Residue edits in a minibinder against a bacterial polymerase nucleotidyl transferase domain

The target is a bacterial polymerase nucleotidyl transferase domain-containing protein.

Target sequence: MDTAVKELEKRLLAEIKALYGKRLVSVVVFGSAGQGTQRCDSDLDVLVGADRLPRGRMKRVEEFSIVENRIEPFLKSLQQAGIATDLSPVIKSPEEAEKGSPLFLDMVEDARILVDRNGFFKAVLKRLRCRLEKLGARRIWMGNAWYWDLKPDYKPGECFEL

Starting binder sequence: QLESLQYFLNHTGRFFLGSLPRSATREARELIQQAEDGEISLEEFVREYMRAVFGDEVDPERVEEIIRRVN

The two are predicted to dock like this:
């Protein structure tokens, strides 16, 4: 079970490194795979940080499709074993990552960083965690899901920054 | 752009990403990316995001209140 997912991650990482080469900045697994709450039909959520990305999410996904195509035979073998995992990439430049994203809220507690050039993304998450702590932010669990209560003492009309 | 989305998150005080049903989580993440890229307006994002996360049970008046805050 976990062995199959570990093998998928190993193969995925190898293909990501082959595609991006020296452009690669970060590879981060997050979501249910990062939390250890995966189901047999869960996505494998992965952040890829890279230099010199094409403009536009569509072109970035097209570039990443080389990885998806090379992994496809293995994904099919997993499907035969009852594991219907799809890849779910989020592709950001270092500049975009510095600005932050609501998507990083999934990564603060449970992300597994597989590649991190010079500690870049670790620093991004550390800054986000510091801001969350300063606000008193808390994760609120509702069954098998959760959400962030970013400012528990929020009053209508207040402004705050994350 | 991203600053407007950050402003929205600050004013709602809540943000849902996590272990929600797969389709809802995937759609919510797609909407966030569309908003970050400027493909949809912040108003469109609020309407679609609230529907994706809360479904048909979302209170329309609450959605309009949030939209007033982000505009």
């Amino acid at each position: 079970m976990d062995t199959a997912v570990k093998e998928l991650e190993k193969r995925l990482l190898a293909e990501i490194k082959a595609l991006y080469g020296k452009r690669l900045v970060s590879v981060v697994v997050f979501g249910s795979a990062g939390q250890g709450t995966q189901r047999c039909d869960s996505d494998l959520d992965v952040l890829v940080g890279a230099d010199r990305l094409p403009r536009g999410r569509m072109k970035r996904v097209e570039e990443f499709s080389i990885v998806e195509n090379r992994i496809e035979p293995f994904l099919k073998s997993l499907q035969q074993a009852g594991i219907a995992t799809d890849l779910s990439p989020v592709i950001k430049s270092p500049e975009e990552a510095e600005k932050g994203s609501p998507l990083f809220l999934d990564m603060v507690e449970d992300a597994r960083i597989l590649v991190d050039r010079n500690g870049f993304f670790k620093a991004v998450l550390k800054r986000l965690r510091c801001r969350l702590e300063k606000l008193g932010a808390r994760r609120i669990w509702m069954g098998n899901a959760w959400y962030w209560d970013l400012k528990p003492d929020y009053k209508p009309g207040e402004c705050f920054e994350l | 752009q991203l600053e407007s989305l950050q402003y929205f998150l600050n004013h709602t005080g809540r943000f849902f990403l996590g272990s929600l049903p797969r389709s809802a989580t995937r759609e919510a993440r797609e909407l966030i990316q569309q908003a970050e890229d400027g493909e949809i307006s912040l108003e469109e994002f609020v309407r679609e995001y609230m529907r994706a996360v809360f479904g048909d049970e979302v209170d329309p008046e609450r959605v309009e209140e949030i939209i007033r805050r982000v505009n």

All structures and effects described here come from computation, and none has been measured experimentally.

Trial 1 makes the edit L5F in the binder's first helix, where Leu5 rests against target Pro102. Predicted affinity is essentially unchanged, and the edit is not kept. Phe5 meets the same proline, and binder Gln6 picks up a contact with target Glu161. The aromatic ring appears to fit but to do no more than leucine.

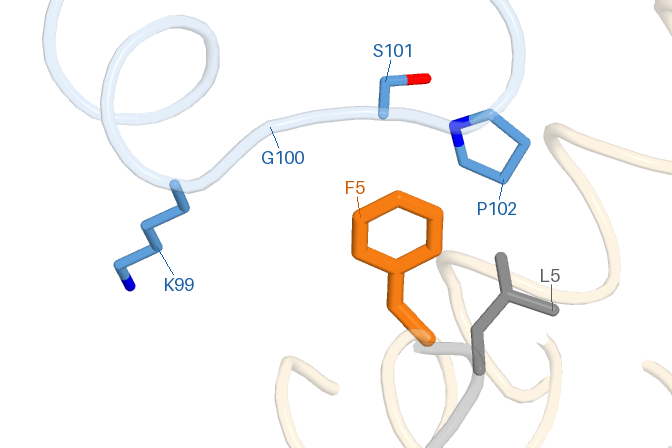
L5F beside target Lys99 to Pro102, with the old side chain in gray, the new one in orange and target residues in blue. Only one of the repeated predictions is pictured each time, with dashes for its possible hydrogen bonds; some don't hold up in repeat predictions, and the text doesn't count them.

Trial 2 tests E36Q in the second helix. Binder Glu36 forms a salt bridge with target Lys92 and a hydrogen bond with Ser101. Predicted affinity decreases, and the edit is dropped. The variant cannot be placed reliably on the target, so its contacts are unknown. Glutamine has nearly the shape of glutamate without the charge, which suggests that the pairing with Lys92 matters.

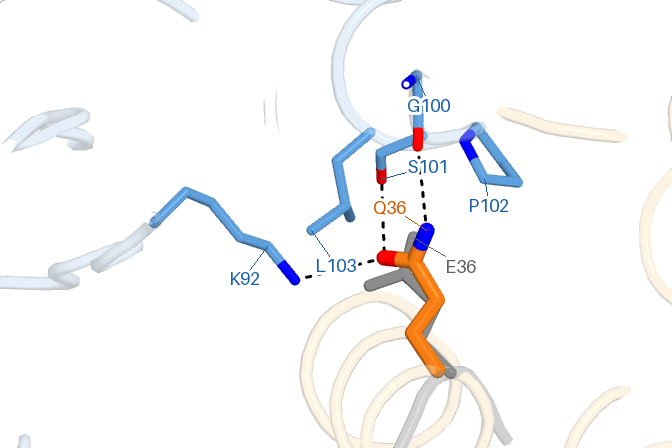
E36Q with target Lys92 and Gly100 to Leu103.

Trial 3 introduces L17H in the loop between the first two helices, where Leu17 lies against target Asp106. The variant performs about as well as the starting design in silico and is not adopted. His17 contacts target Trp146 instead, while binder Phe15 loses Pro102 and Leu105, and binder Phe16 loses Tyr147. The contacts do not explain why these losses cost so little.

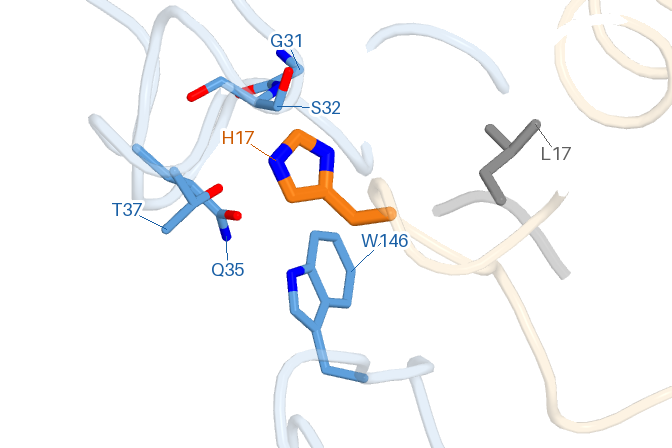
L17H with target Gly31, Ser32, Gln35, Thr37 and Trp146, the old binder laid onto the new pose.

Trial 4 applies E36W to the binder glutamate that pairs with target Lys92 and bonds to Ser101. The edit is predicted to impair binding and is discarded. Again, no dependable binding geometry emerges. Since a similarly sized amide and a bulky aromatic both underperform in silico, the missing carboxylate is the likeliest common cause.

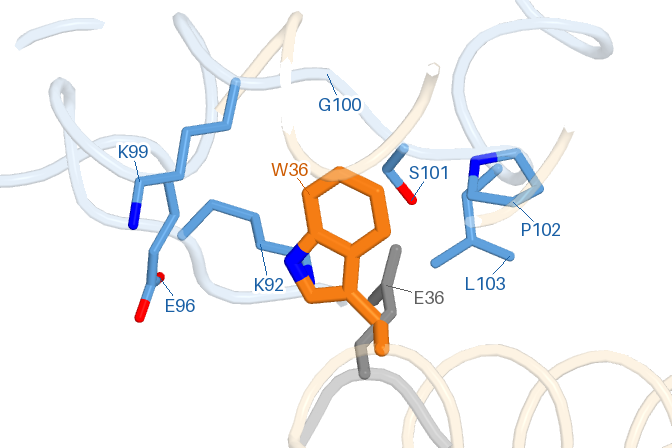
E36W laid onto the earlier design's pose, with target Lys92, Glu96 and Lys99 to Leu103.

Trial 5 makes Q1F at the binder's N-terminus, where Gln1 has no persistent contact with the target. Predicted affinity stays about level, so the starting design remains the best design so far. Phe1 finds no lasting partner either, although binder Gln6 again reaches target Glu161. Simply adding hydrophobic bulk here seems to bring nothing.

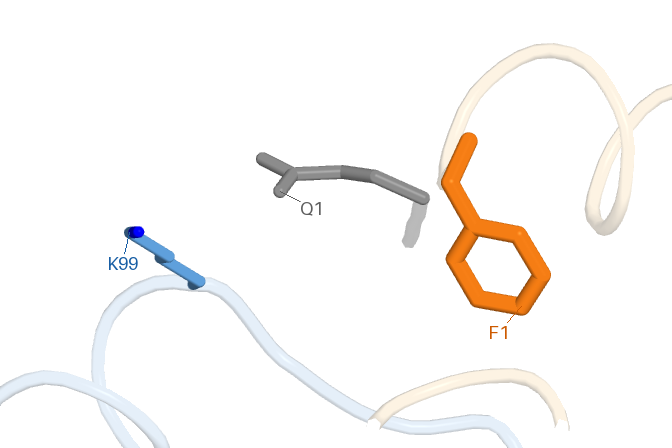
Q1F near target Lys99.

Trial 6 combines Q1M with the loop edits G13T and F16R. Binder Gln1 is unengaged, Gly13 shares a backbone hydrogen bond with target Leu150, and Phe16 lies against target Tyr147. Predicted affinity increases greatly, and all three edits are carried forward. Met1 forms a backbone hydrogen bond with target Lys99 and touches Gly100, Ser101, Pro102 and Leu162. Thr13 keeps the Leu150 bond and adds contact with Tyr154, while Arg16 stays against Tyr147. Elsewhere, binder Gln6 contacts Glu161 and bonds to the Leu162 backbone, Gly18 gains a backbone hydrogen bond to Asp106, and Arg22 loses its packing against Asp41. A flexible methionine may settle where phenylalanine did not, and threonine may fill space that glycine left empty, but no single edit can be credited.

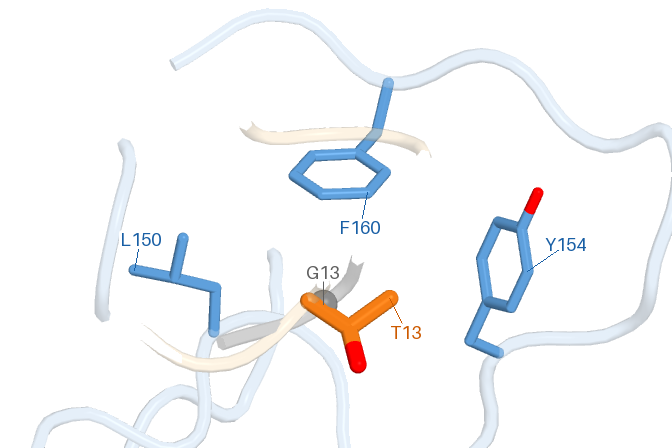
G13T with target Leu150, Tyr154 and Phe160.

Trial 7 combines Q6M and N10L in the first helix with S19Y in the loop. In the best design so far, Gln6 hydrogen bonds to the backbone of target Phe160 and Leu162 and touches Glu161. Binder Asn10 bonds to the Phe160 backbone and contacts Cys159 and Phe160, while Ser19 lies against target Ala145 and Trp146 and bonds to the latter's backbone. Predicted affinity is much lower, and the set is rejected. The binder shifts on the target: Met6 meets Pro102, Leu105 and Leu162, Leu10 meets Leu150, Lys151, Tyr154 and Phe160, and Tyr19 only grazes Arg39. Binder Leu2 gains Gly100, but Met1 loses its hold on Lys99, Gly100 and Ser101. The new nonpolar contacts probably fail to replace the hydrogen bonds to the target's backbone, though each edit's share is unknown.

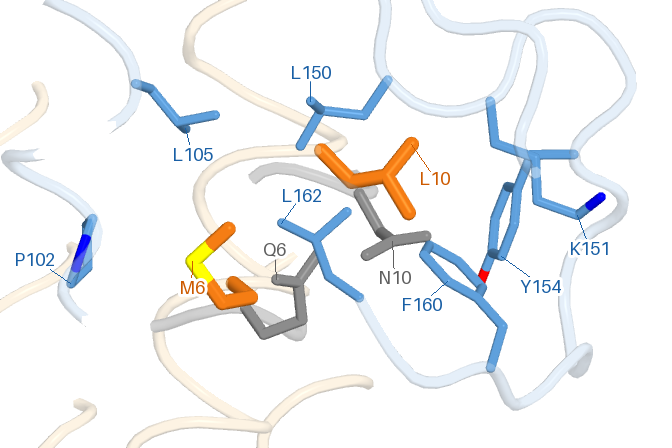
N10L and Q6M with target Pro102, Leu105, Leu150, Lys151, Tyr154, Phe160 and Leu162, the old binder laid onto the new pose.

Trial 8 makes R16Y, L17Y and E36Q. Binder Arg16 contacts target Tyr147, Leu17 contacts Leu103 and Asp106, and Glu36 engages Lys92 and Ser101. The variant underperforms by a wide margin in silico, and none of its edits is retained. Its position on the target is too uncertain to assign contacts. E36Q lowered predicted affinity alone and probably contributes here, while the effect of the two tyrosines cannot be separated.

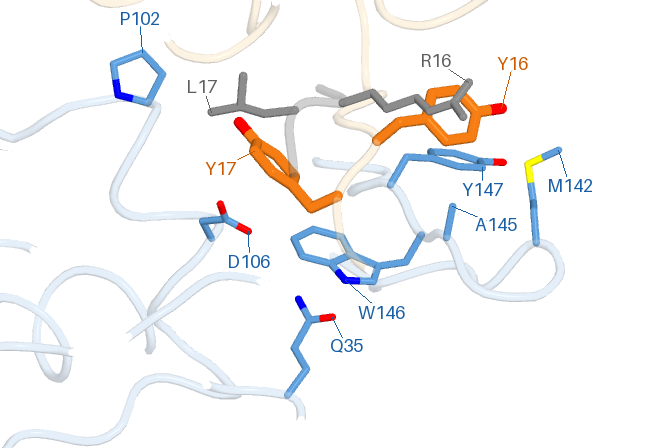
R16Y and L17Y with target Gln35, Pro102, Asp106, Met142, Ala145, Trp146 and Tyr147.

Trial 9 joins R14Q and L17F in the loop with E30Q in the second helix. Binder Arg14 rests against target Tyr147, Leu17 against Leu103 and Asp106, and Glu30 forms a salt bridge with Arg57. Predicted affinity falls steeply, leaving the best design so far in place. Gln14 still touches Tyr147, Phe17 trades Leu103 for Trp146, and Gln30 meets Arg57 without a salt bridge. Binder Met1 also loses Gly100 and Leu162, and Asn10 loses Cys159. The lost charge pair is a plausible contributor, but it is not tested alone.

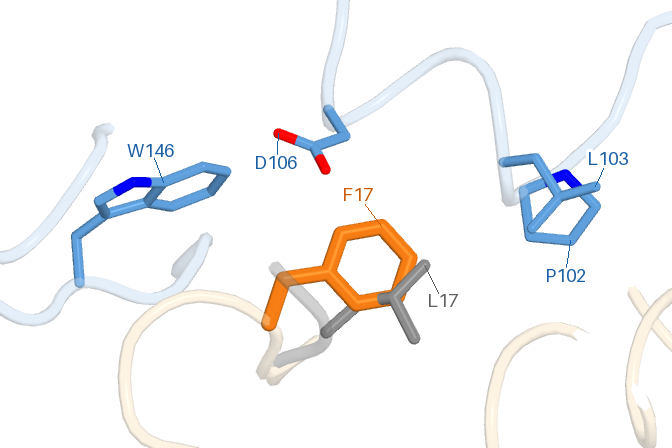
L17F with target Pro102, Leu103, Asp106 and Trp146.

Trial 10 tests L5W at the binder leucine that sits against target Pro102. Predicted affinity is lower, and leucine stays. Trp5 still reaches the proline, but binder Met1 loses Pro102 and Leu162, and Gln6 loses its bond to the Phe160 backbone. Phenylalanine was tolerated in the starting design, so the larger indole may crowd its neighbors, particularly with Met1 now using the same proline.

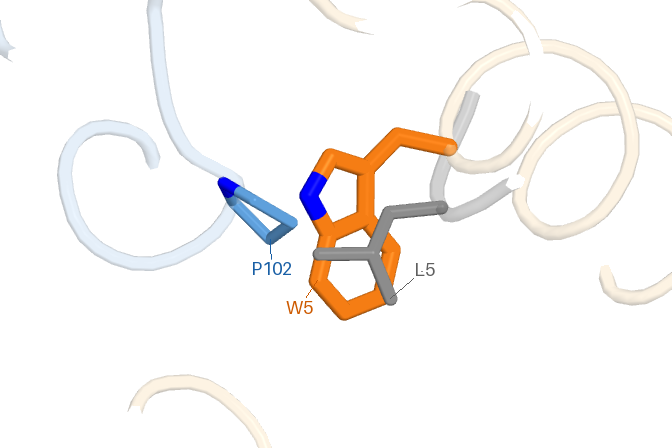
L5W beside target Pro102.

Trial 11 combines S19A, R29F and E30N. Binder Ser19 contacts target Ala145 and bonds to the Trp146 backbone, and Glu30 pairs with Arg57. Binder Arg29, in the second helix, lies against Phe30 and Leu103 and forms salt bridges with Asp45 and Asp106. The combination is predicted to impair binding severely and is set aside. The model yields no trustworthy arrangement of the complex. Removing a hydroxyl along with charges matched to the target could account for this, without showing which loss matters most.

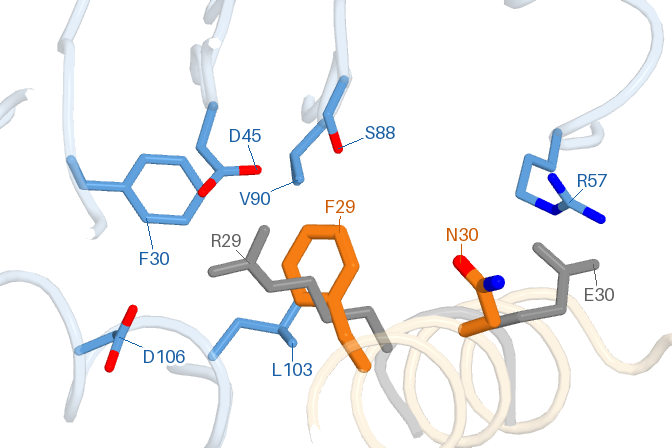
R29F and E30N with target Phe30, Asp45, Arg57, Ser88, Val90, Leu103 and Asp106.

Trial 12 makes L2N near the binder's N-terminus. In the best design so far, Leu2 has no stable target contact. Predicted affinity increases, and the edit is carried forward. Asn2 only brushes target Lys99, and binder Arg26 loses its salt bridge with Asp86, so the contacts do not explain the gain. A polar residue may simply suit a position left facing solvent.

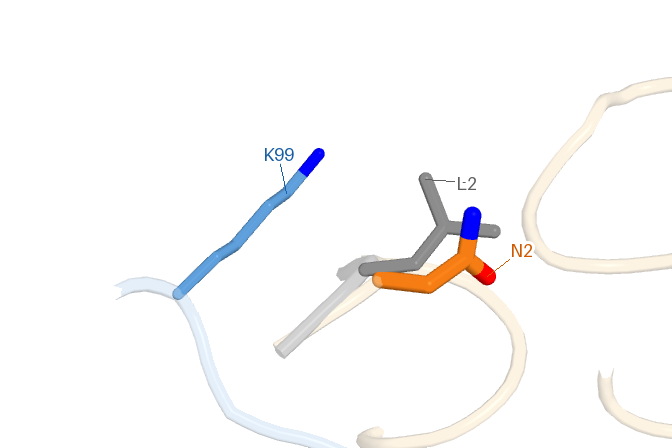
L2N near target Lys99.

Trial 13 applies Y7N in the first helix, where binder Tyr7 makes no sustained contact with the target. The variant outperforms the best design so far in silico and replaces it. Asn7 does not engage the target either. Any benefit is presumably indirect, perhaps through how the helix sits within the binder.

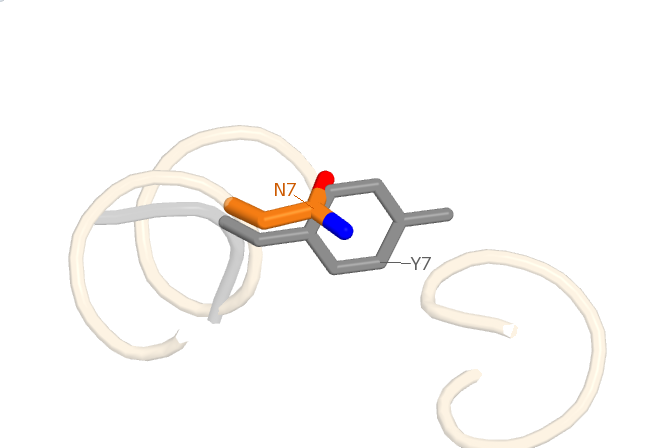
Y7N, with no target residue close enough to be drawn.

Trial 14 combines M1L, T13Y and R16L. Binder Met1 bonds to the backbone of target Lys99 and touches Ser101, Pro102 and Leu162. Binder Thr13 bonds to the Leu150 backbone and touches Tyr154 and Phe160, and Arg16 lies against Tyr147. Predicted affinity decreases sharply, and the edits are not kept. The backbone bonds at positions 1 and 13 survive and Leu16 still meets Tyr147, but Leu1 misses Leu162 and Tyr13 misses Phe160. Binder Gln6 loses Glu161, Leu17 loses Leu103, and Gly18 loses its bond to Asp106, while Arg22 gains a bond to the Ala84 backbone and Arg26 regains Asp86. A looser fit against the target's C-terminal segment and around Asp106 may outweigh those gains, although no edit is isolated.

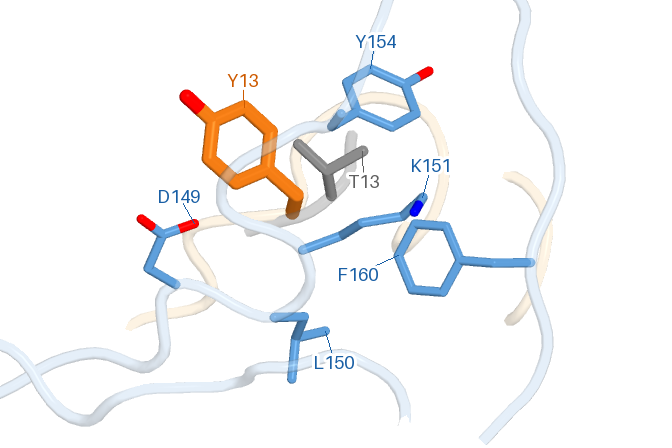
T13Y with target Asp149, Leu150, Lys151, Tyr154 and Phe160.

Trial 15 tests R26K in the second helix, where binder Arg26 forms a salt bridge with target Asp43. Predicted affinity hardly moves, and arginine is retained. Lys26 makes the same salt bridge, while binder Asn10 loses its contact with Cys159. Either positive side chain appears adequate here.

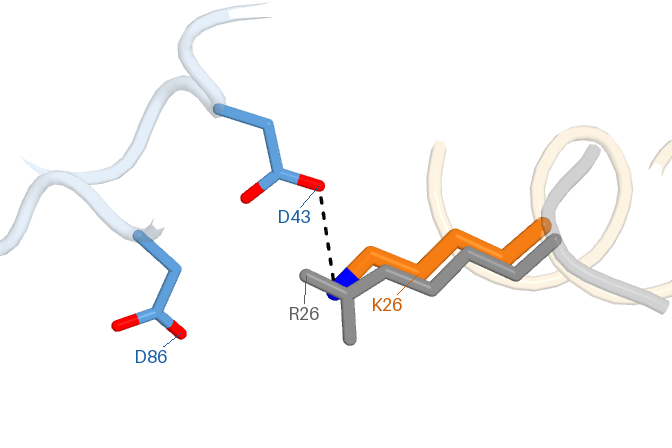
R26K with target Asp43 and Asp86.

Trial 16 makes S19Y alone. Binder Ser19 sits against target Ala145 and Trp146 and hydrogen bonds to the Trp146 backbone. Predicted affinity is far lower, and serine stays. Tyr19 bonds to target Arg39 and touches Asn144 and Ala145, but no longer engages Trp146. Binder Arg14 gains a hydrogen bond to Tyr147 and Phe15 gains Leu150, whereas Thr13 loses Phe160 and Gly18 loses its bond to Asp106. A short hydroxyl side chain probably holds the loop close to the target's strand as neither tyrosine nor alanine can, consistent with trials 7 and 11.

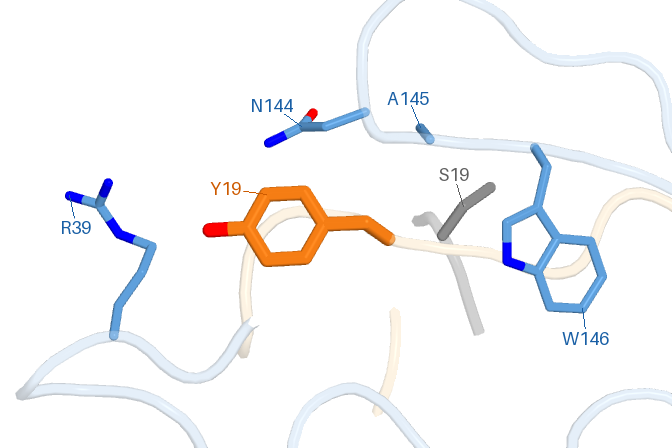
S19Y with target Arg39, Asn144, Ala145 and Trp146.

The best design overall comes from trial 13 and carries Q1M, L2N, Y7N, G13T and F16R. Its interface is modelled with confidence, and its predicted affinity is much higher than that of the starting design.

Final binder sequence: MNESLQNFLNHTTRFRLGSLPRSATREARELIQQAEDGEISLEEFVREYMRAVFGDEVDPERVEEIIRRVN

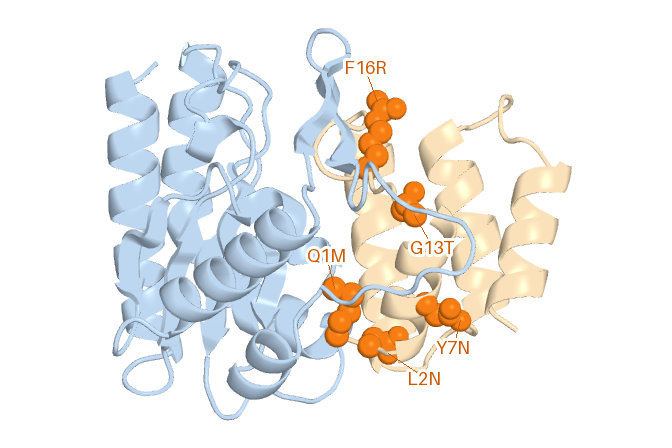
The final complex, with the target in pale blue, the binder in pale orange and the side chains that differ from the start as orange spheres.

The predictions favor a binder whose loop follows the target from Ala145 to Leu150, with hydrogen bonds from Thr13, Phe15 and Ser19 to the target's backbone and from Gly18 to Asp106. Position 19 is best left as serine. Around target Pro102 and Leu103, they favor nonpolar side chains at binder positions 1, 5, 15, 17 and 32, with position 5 no larger than phenylalanine. Met1, Thr13 and Arg16 are supported as a group, and the amides of Gln6 and Asn10 suit the backbone of the target's C-terminal segment. Asparagine is preferred at positions 2 and 7, which have little or no target contact.

On the second helix, the predictions favor matched charges: binder Arg22, Arg29 and either arginine or lysine at 26 facing the target's aspartates, Glu30 facing Arg57, and Glu36 facing Lys92. Single edits support this most directly at position 36, whereas positions 29 and 30 change only in combinations and Arg22 is untested. The changes to avoid are removing these charges, placing tryptophan at 5 or tyrosine at 19, and trading hydrogen bonds to the target's backbone for hydrophobic bulk.